Client: The target is a YbaB/EbfC DNA-binding family protein from Thermomonosporaceae: MHDGKDREPLVQTVTSGRVAEDDVARAERAVRSVLAGVPGRTASARVTLTVLGEPAPPRPALAQAIVELDGRRLRAQAAARSLPEAIELMQHRLAHKASWAA

The starting nanobody, numbered sequentially along its chain, is: QVQLQESGGGLVQAGGSLRLSCAKSGRTDGVYSMGWFRQAPGKEREFVAAIFLRLGFTNYADSVKGRFTILRDKGMNTAYLQMNSLEPEDTAVYYCAAKSGYIRREDSGIFWGQGTQVTVSS

Predicted complex (target, then binder):
């Protein structure tokens, strides 16, 4: 018995470093919100969240999304002082790329 | 089909301001982003500004950041381009564009207005 037929496209998250569960949820909501804004489409996404350890650089938090949308592969990423900020910047860039970028 | 009606173009002195409007009508329920492009004589059409309608995120070409603002009305039927501190290099035909996810068979999800002339004199 195989479960592949019944699965919806998913947002899968990979983490590196000290990444809180709340930030994983935040990133997945952010990507899903962009995908919900593109009507009539089925998509999947892979999110990567990284927090660099000691000594911490000025922008230790990285958020990246790679999205499959209508046969296109879109990549958006951002670095920031915190994961919430990196996730917001990444989300903004993803929305633009889904709309107008090649 | 999506139909776009532009207005607000004209002649203005350098340093002046104009506001362009673009109203969408027709089958608009699939439109998820609206934007502005421009084409100066002898040049290719270039991106100016866009808004992602669901989340309100805006993006601008570097040449217009800080001077131009894209806005939308509450009903999301009209996009505006507020153009301040205009320079002669902003002279172009300005085109409204709408991106729709409705058309799945073709890669032609972009609908264009007919354009409105903006002329900035010294």
């Amino acid at each position: 018995m195989h479960d592949g037929k019944d699965r919806e496209p998913l947002v899968q998250t990979v983490t590196s470093g000290r990444v809180a569960e709340d930030d994983v949820a935040r990133a997945e909501r952010a990507v899903r919100s962009v995908l919900a804004g593109v009507p009539g489409r089925t998509a999947s996404a892979r999110v990567t969240l990284t927090v660099l350890g000691e000594p911490a650089p000025p922008r230790p938090a990285l958020a990246q999304a790679i999205v499959e949308l209508d046969g296109r592969r879109l990549r958006a990423q951002a670095a920031a002082r915190s994961l919430p900020e990196a996730i917001e910047l990444m989300q903004h860039r993803l929305a633009h790329k889904a709309s107008w970028a090649a | 089909q999506v139909q776009l009606q532009e207005s607000g173009g004209g002649l203005v002195q350098a340093g002046g301001s104009l506001r362009l409007s673009c109203a969408k009508s027709g089958r608009t329920d699939g439109v998820y982003s609206m934007g502005w492009f421009r084409q100066a004589p002898g040049k290719e059409r270039e991106f100016v500004a866009a808004i992602f309608l669901r989340l309100g995120f805006t993006n601008y070409a570097d040449s217009v950041k800080g001077r131009f603002t894209i806005l939308r009305d509450k009903g999301m039927n009209t996009a505006y381009l507020q153009m301040n501190s205009l320079e002669p290099e902003d002279t172009a035909v300005y085109y409204c564009a709408a991106k729709s996810g409705y058309i799945r068979r073709e890669d032609s999800g972009i609908f264009w207005g007919q354009g409105t002339q903006v002329t900035v004199s010294s």

Consultant: All structures here, and all verdicts on whether an edit helps, harms or preserves binding, are computed rather than measured.

Client: What does F52L do? The binder's F52, in CDR2, rests against target V34, G37, V38 and A95.

Consultant: Computed binding goes down sharply, and the model finds no reliable pose. Leucine probably cannot cover this nonpolar patch as a broad, flat ring does.

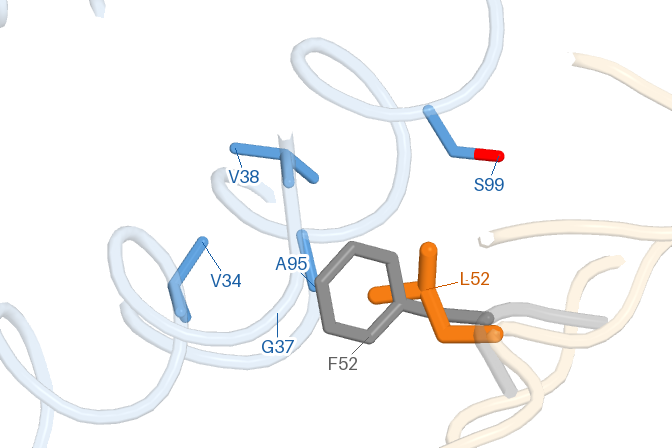
F52L beside target V34, G37, V38 and A95, with the old side chain gray, the new one orange and the target blue. The close-ups each come from a single predicted structure, whose polar contacts are dashed; only those that persist from model to model count as bonds in the text.

Client: And R54Y? This CDR2 arginine lies against target A36 and G37.

Consultant: Predicted affinity is far lower, with no dependable placement. A rigid ring may fit these small helix residues less well than a flexible chain.

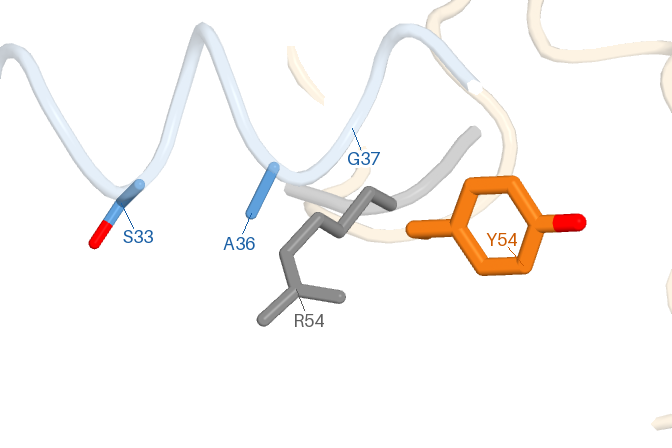
R54Y overlaid on the earlier pose, with target S33, A36 and G37.

Client: What about Y102F in CDR3? The tyrosine has no consistent contact with the target.

Consultant: The modelled interface improves, making this variant the current lead. F102 packs against target P39, and losing the hydroxyl plausibly helps the ring settle on the nonpolar proline.

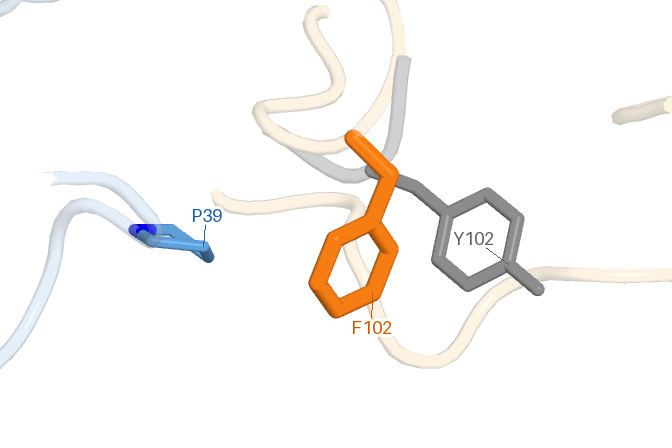
Y102F with target P39.

Client: What happens with F57Y? F57, in CDR2, sits against target Q91 and H92.

Consultant: It is predicted to diminish binding greatly, leaving no trustworthy pose. The added hydroxyl may lack room or a hydrogen-bond partner against this helix.

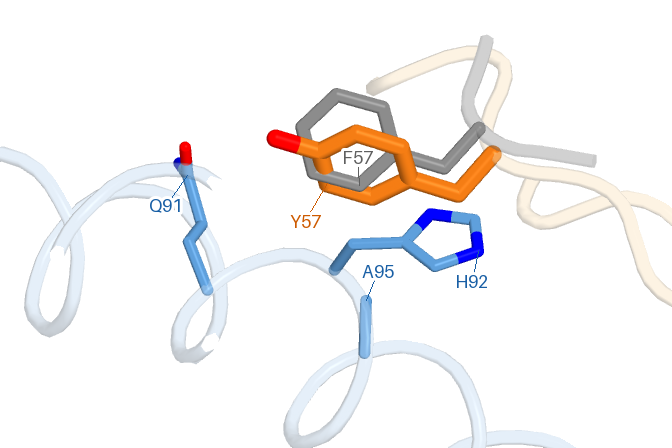
F57Y with target Q91, H92 and A95.

Client: How about N59L, where the CDR2 asparagine touches target H96?

Consultant: The modelled interface deteriorates badly, and the binder's position becomes uncertain. N59 hydrogen-bonds to H96 in the starting model, so its polar amide probably offers something leucine cannot.

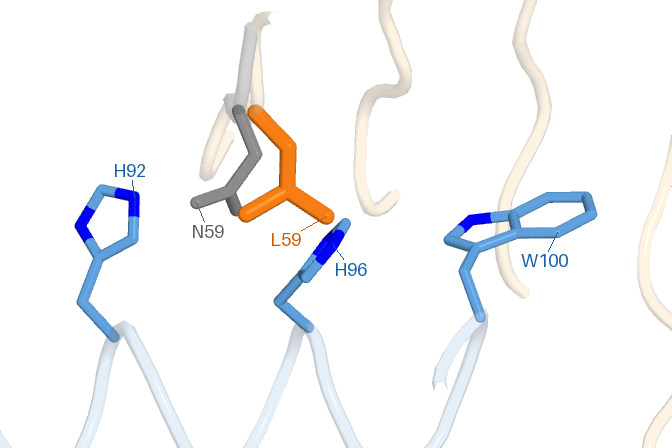
N59L overlaid on the earlier pose, with target H92, H96 and W100.

Client: And R54K+S100T? R54 contacts target A36 and G37, while the binder's S100, in CDR3, makes no lasting contact.

Consultant: Computed binding drops steeply. K54 keeps G37 but loses A36, and T100 stays clear of the target. The lost contact could matter, as could threonine's effect on loop shape, but this variant cannot separate them.

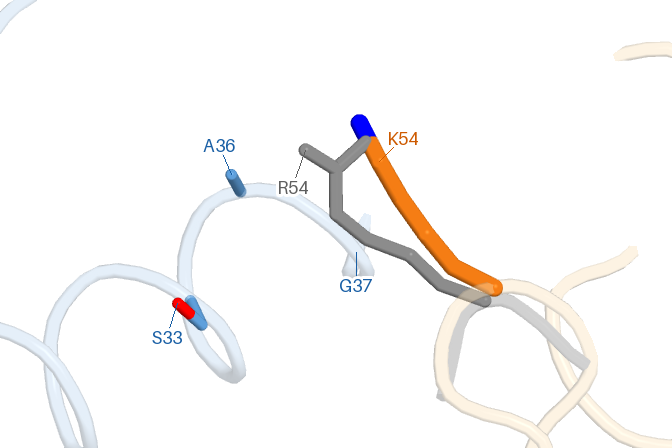
R54K with target S33, A36 and G37.

Client: What does G101R do? That CDR3 glycine only grazes target P39.

Consultant: Predicted affinity is essentially unchanged, so the current lead stays. R101 packs against P39, and binder R54 gains a hydrogen bond to the backbone of target S33. Binder K99 also moves away from the like-charged target R72. However, binder Y32 and T58 lose their hydrogen bonds to target A98 and H92, respectively. Gains and losses seem to cancel.

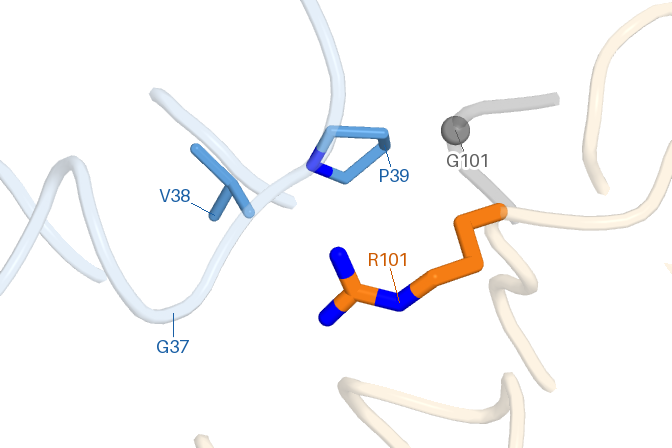
G101R with target G37, V38 and P39.

Client: What about F52V, at the ring covering target V34, G37, V38 and A95?

Consultant: The modelled interface deteriorates severely, with no credible pose. Valine is smaller still than leucine, which suggests that hydrophobicity without enough reach is insufficient here.

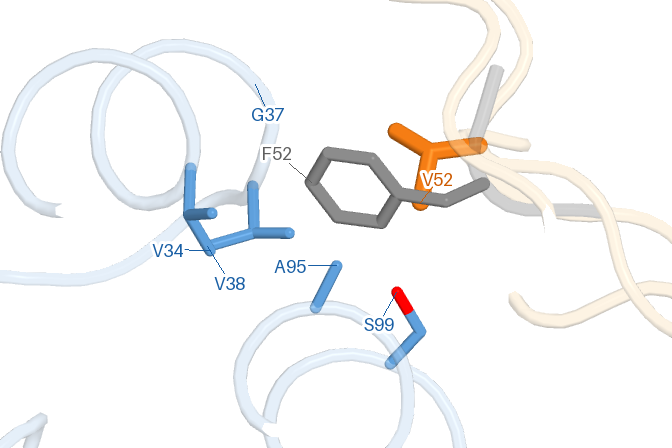
F52V with target V34, G37, V38 and A95.

Client: And F57E+G101T? F57 leans on target Q91 and H92, and G101 brushes target P39.

Consultant: Predicted affinity is much lower, and no arrangement is convincing. Glutamate replaces a packing ring with a charge, while threonine could restrict the loop. Either or both may be responsible.

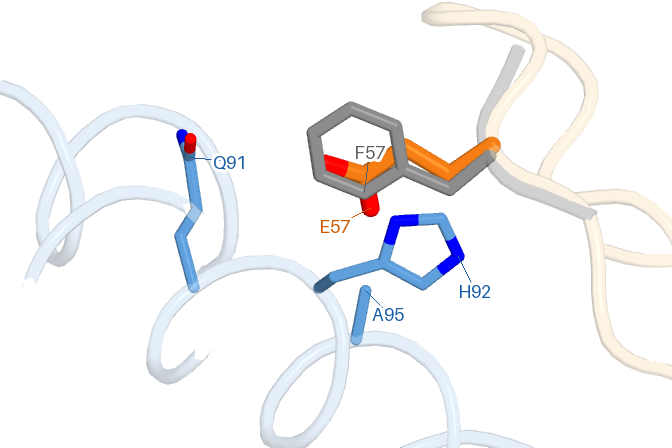
F57E overlaid on the earlier pose, with target Q91, H92 and A95.

Client: How does G101P fare, at the same light contact with target P39?

Consultant: Computed binding falls a long way, without a reliable pose. Since arginine is tolerated, a side chain as such is unlikely to be the problem. Proline may force an unsuitable backbone shape on CDR3.

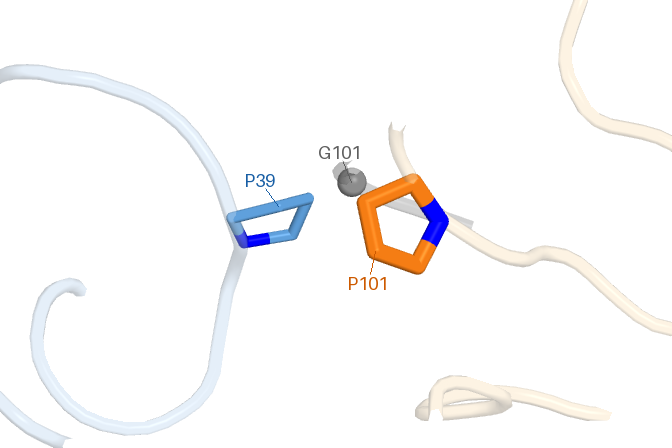
G101P with target P39.

Client: What about Y32L in CDR1? Y32 packs against target V38, P39 and S99 and hydrogen-bonds to the backbone of A98.

Consultant: The edit is predicted to diminish binding heavily, and the model cannot place the binder with confidence. Leucine loses both ring and hydroxyl. The ring may matter because it spans the target's loop and neighboring helix.

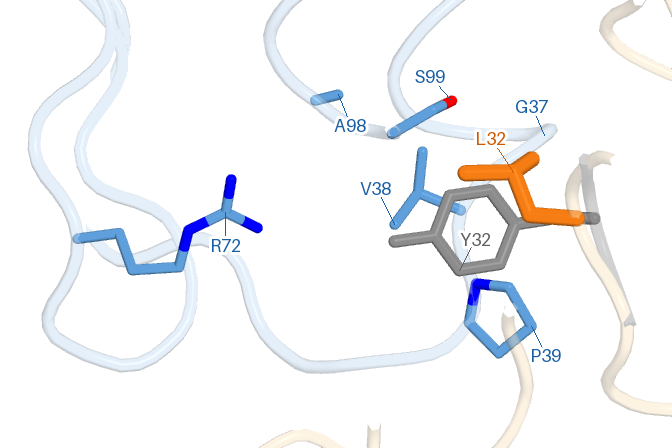
Y32L overlaid on the earlier pose, with target V38, P39, A98 and S99.

Client: And F57T, again at the ring against target Q91 and H92?

Consultant: Computed binding goes far down, with no settled pose. Threonine is probably too short to replace the ring. Tyrosine also fares poorly, so this site appears to favor a large side chain without a polar tip.

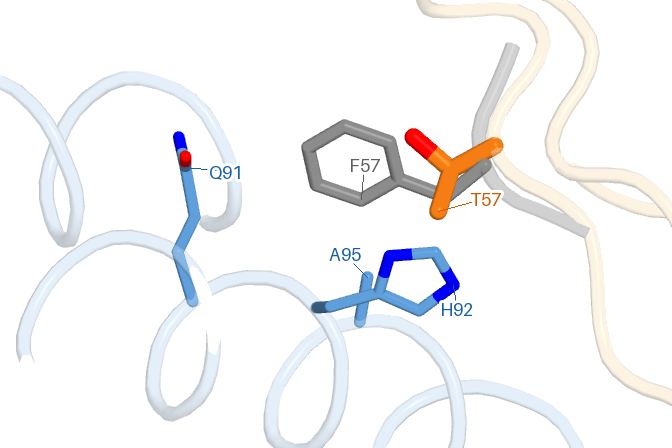
F57T overlaid on the earlier pose, with target Q91, H92 and A95.

Client: What does I103V do? This CDR3 isoleucine has no persistent target contact.

Consultant: It is predicted to boost binding, and joins Y102F in the current lead. V103 only skims target R41, too little contact to explain the gain.

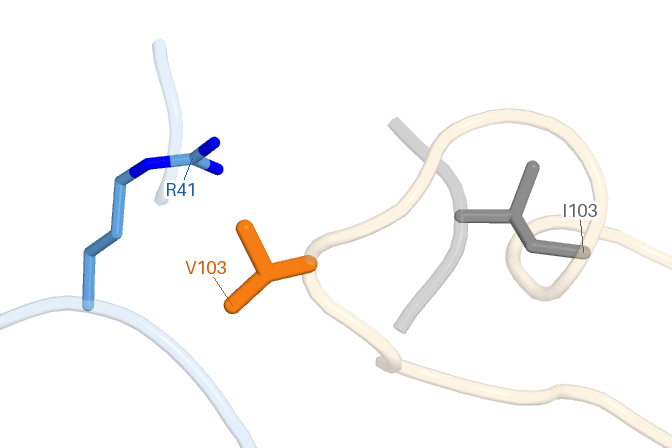
I103V with target R41, the old binder overlaid on the new pose.

Client: How about A50Y+F52L in CDR2? A50 touches target W100, and F52 covers target V34, G37, V38 and A95.

Consultant: Predicted affinity is far lower, with no believable pose. Tyrosine might crowd W100, but F52L alone already causes a large predicted loss, so A50Y cannot be judged separately.

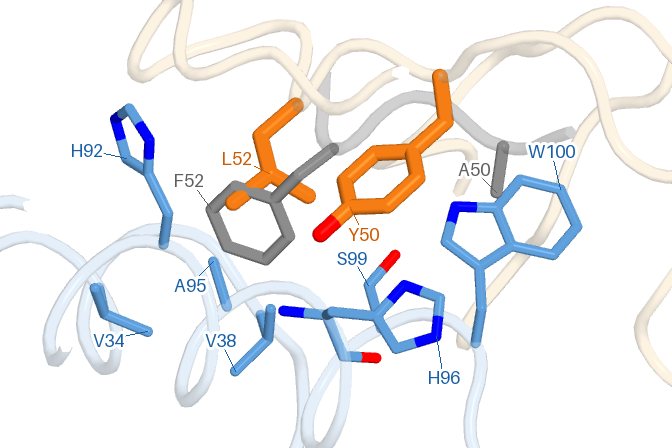
A50Y+F52L with target V34, V38, A95 and W100.

Client: And Y32F+K99R? Y32 contacts target V38, P39 and S99 and hydrogen-bonds to A98's backbone. K99, in CDR3, packs against target S99 and W100, hydrogen-bonds to S99's backbone and lies near target R72.

Consultant: The modelled interface improves, and both edits enter the current lead. F32 keeps the packing and now rests against A98 instead of bonding to it. R99 retains the packing on S99 and W100 and remains near the like-charged R72, but loses the backbone bond. Neither edit can take sole credit, though the ring at 32 seems more important than its hydroxyl.

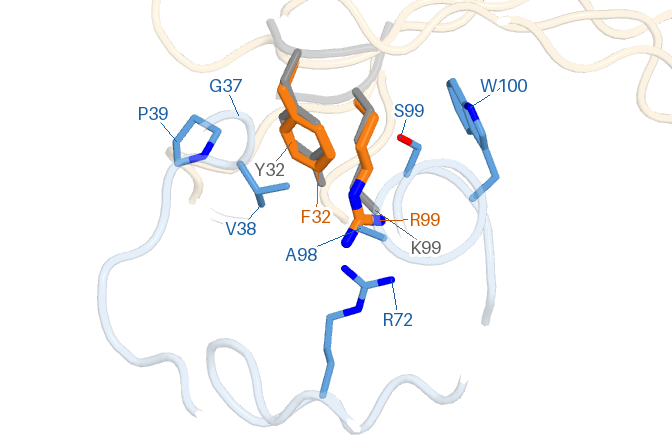
Y32F+K99R with target V38, P39, R72, A98, S99 and W100.

Client: What about R54K+F102Y? R54 lies against target A36 and G37, now hydrogen-bonding to A36's backbone, and F102 contacts target P39.

Consultant: Computed binding holds about level, and the current lead stays. K54 touches only G37, while Y102 keeps P39. Lysine is apparently tolerable here, so the earlier R54K+S100T loss may reflect threonine or the different background. Phenylalanine's advantage at 102 may also depend on context.

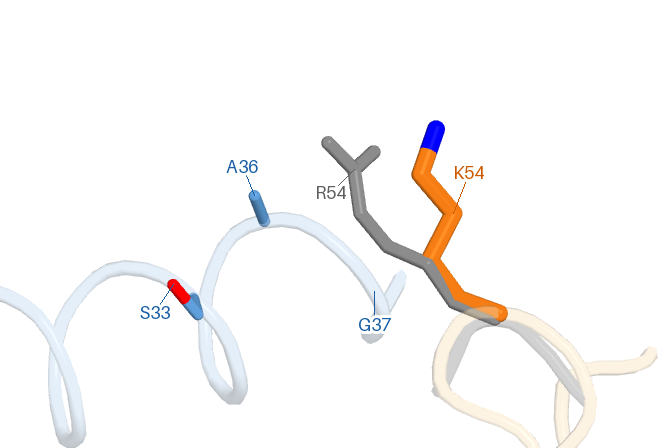
R54K with target S33, A36 and G37.

Client: Which design is best overall?

Consultant: The one carrying Y32F+K99R+Y102F+I103V, with a confidently modelled interface and much higher predicted affinity than the start: QVQLQESGGGLVQAGGSLRLSCAKSGRTDGVFSMGWFRQAPGKEREFVAAIFLRLGFTNYADSVKGRFTILRDKGMNTAYLQMNSLEPEDTAVYYCAARSGFVRREDSGIFWGQGTQVTVSS

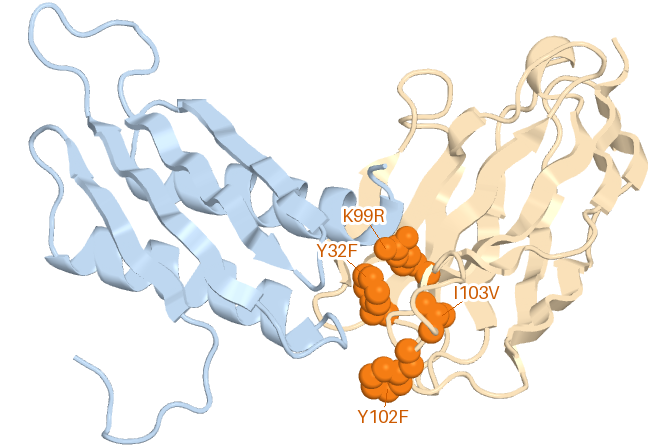
The final complex, with the target pale blue, the binder pale orange and side chains differing from the start as orange spheres.

Client: So what does this target want from a binder?

Consultant: The predictions favor aromatic rings on its helices and adjoining loop: binder F52 over V34, G37, V38 and A95, F57 against Q91, H92 and A95, F32 across V38, P39, A98 and S99, and a ring at 102 on P39. They also favor polar N59 at target H96 and a long, flexible side chain at 54, with arginine reaching A36's backbone. Valine is preferred at 103, for unclear reasons.

Target W100 is surrounded by binder S33, F37, A50, A97, R99 and I110, although no variant isolates their contributions. The predictions argue against shrinking the rings at 32, 52 or 57, adding a hydroxyl at 57, and placing tyrosine at 54, leucine at 59 or proline at 101.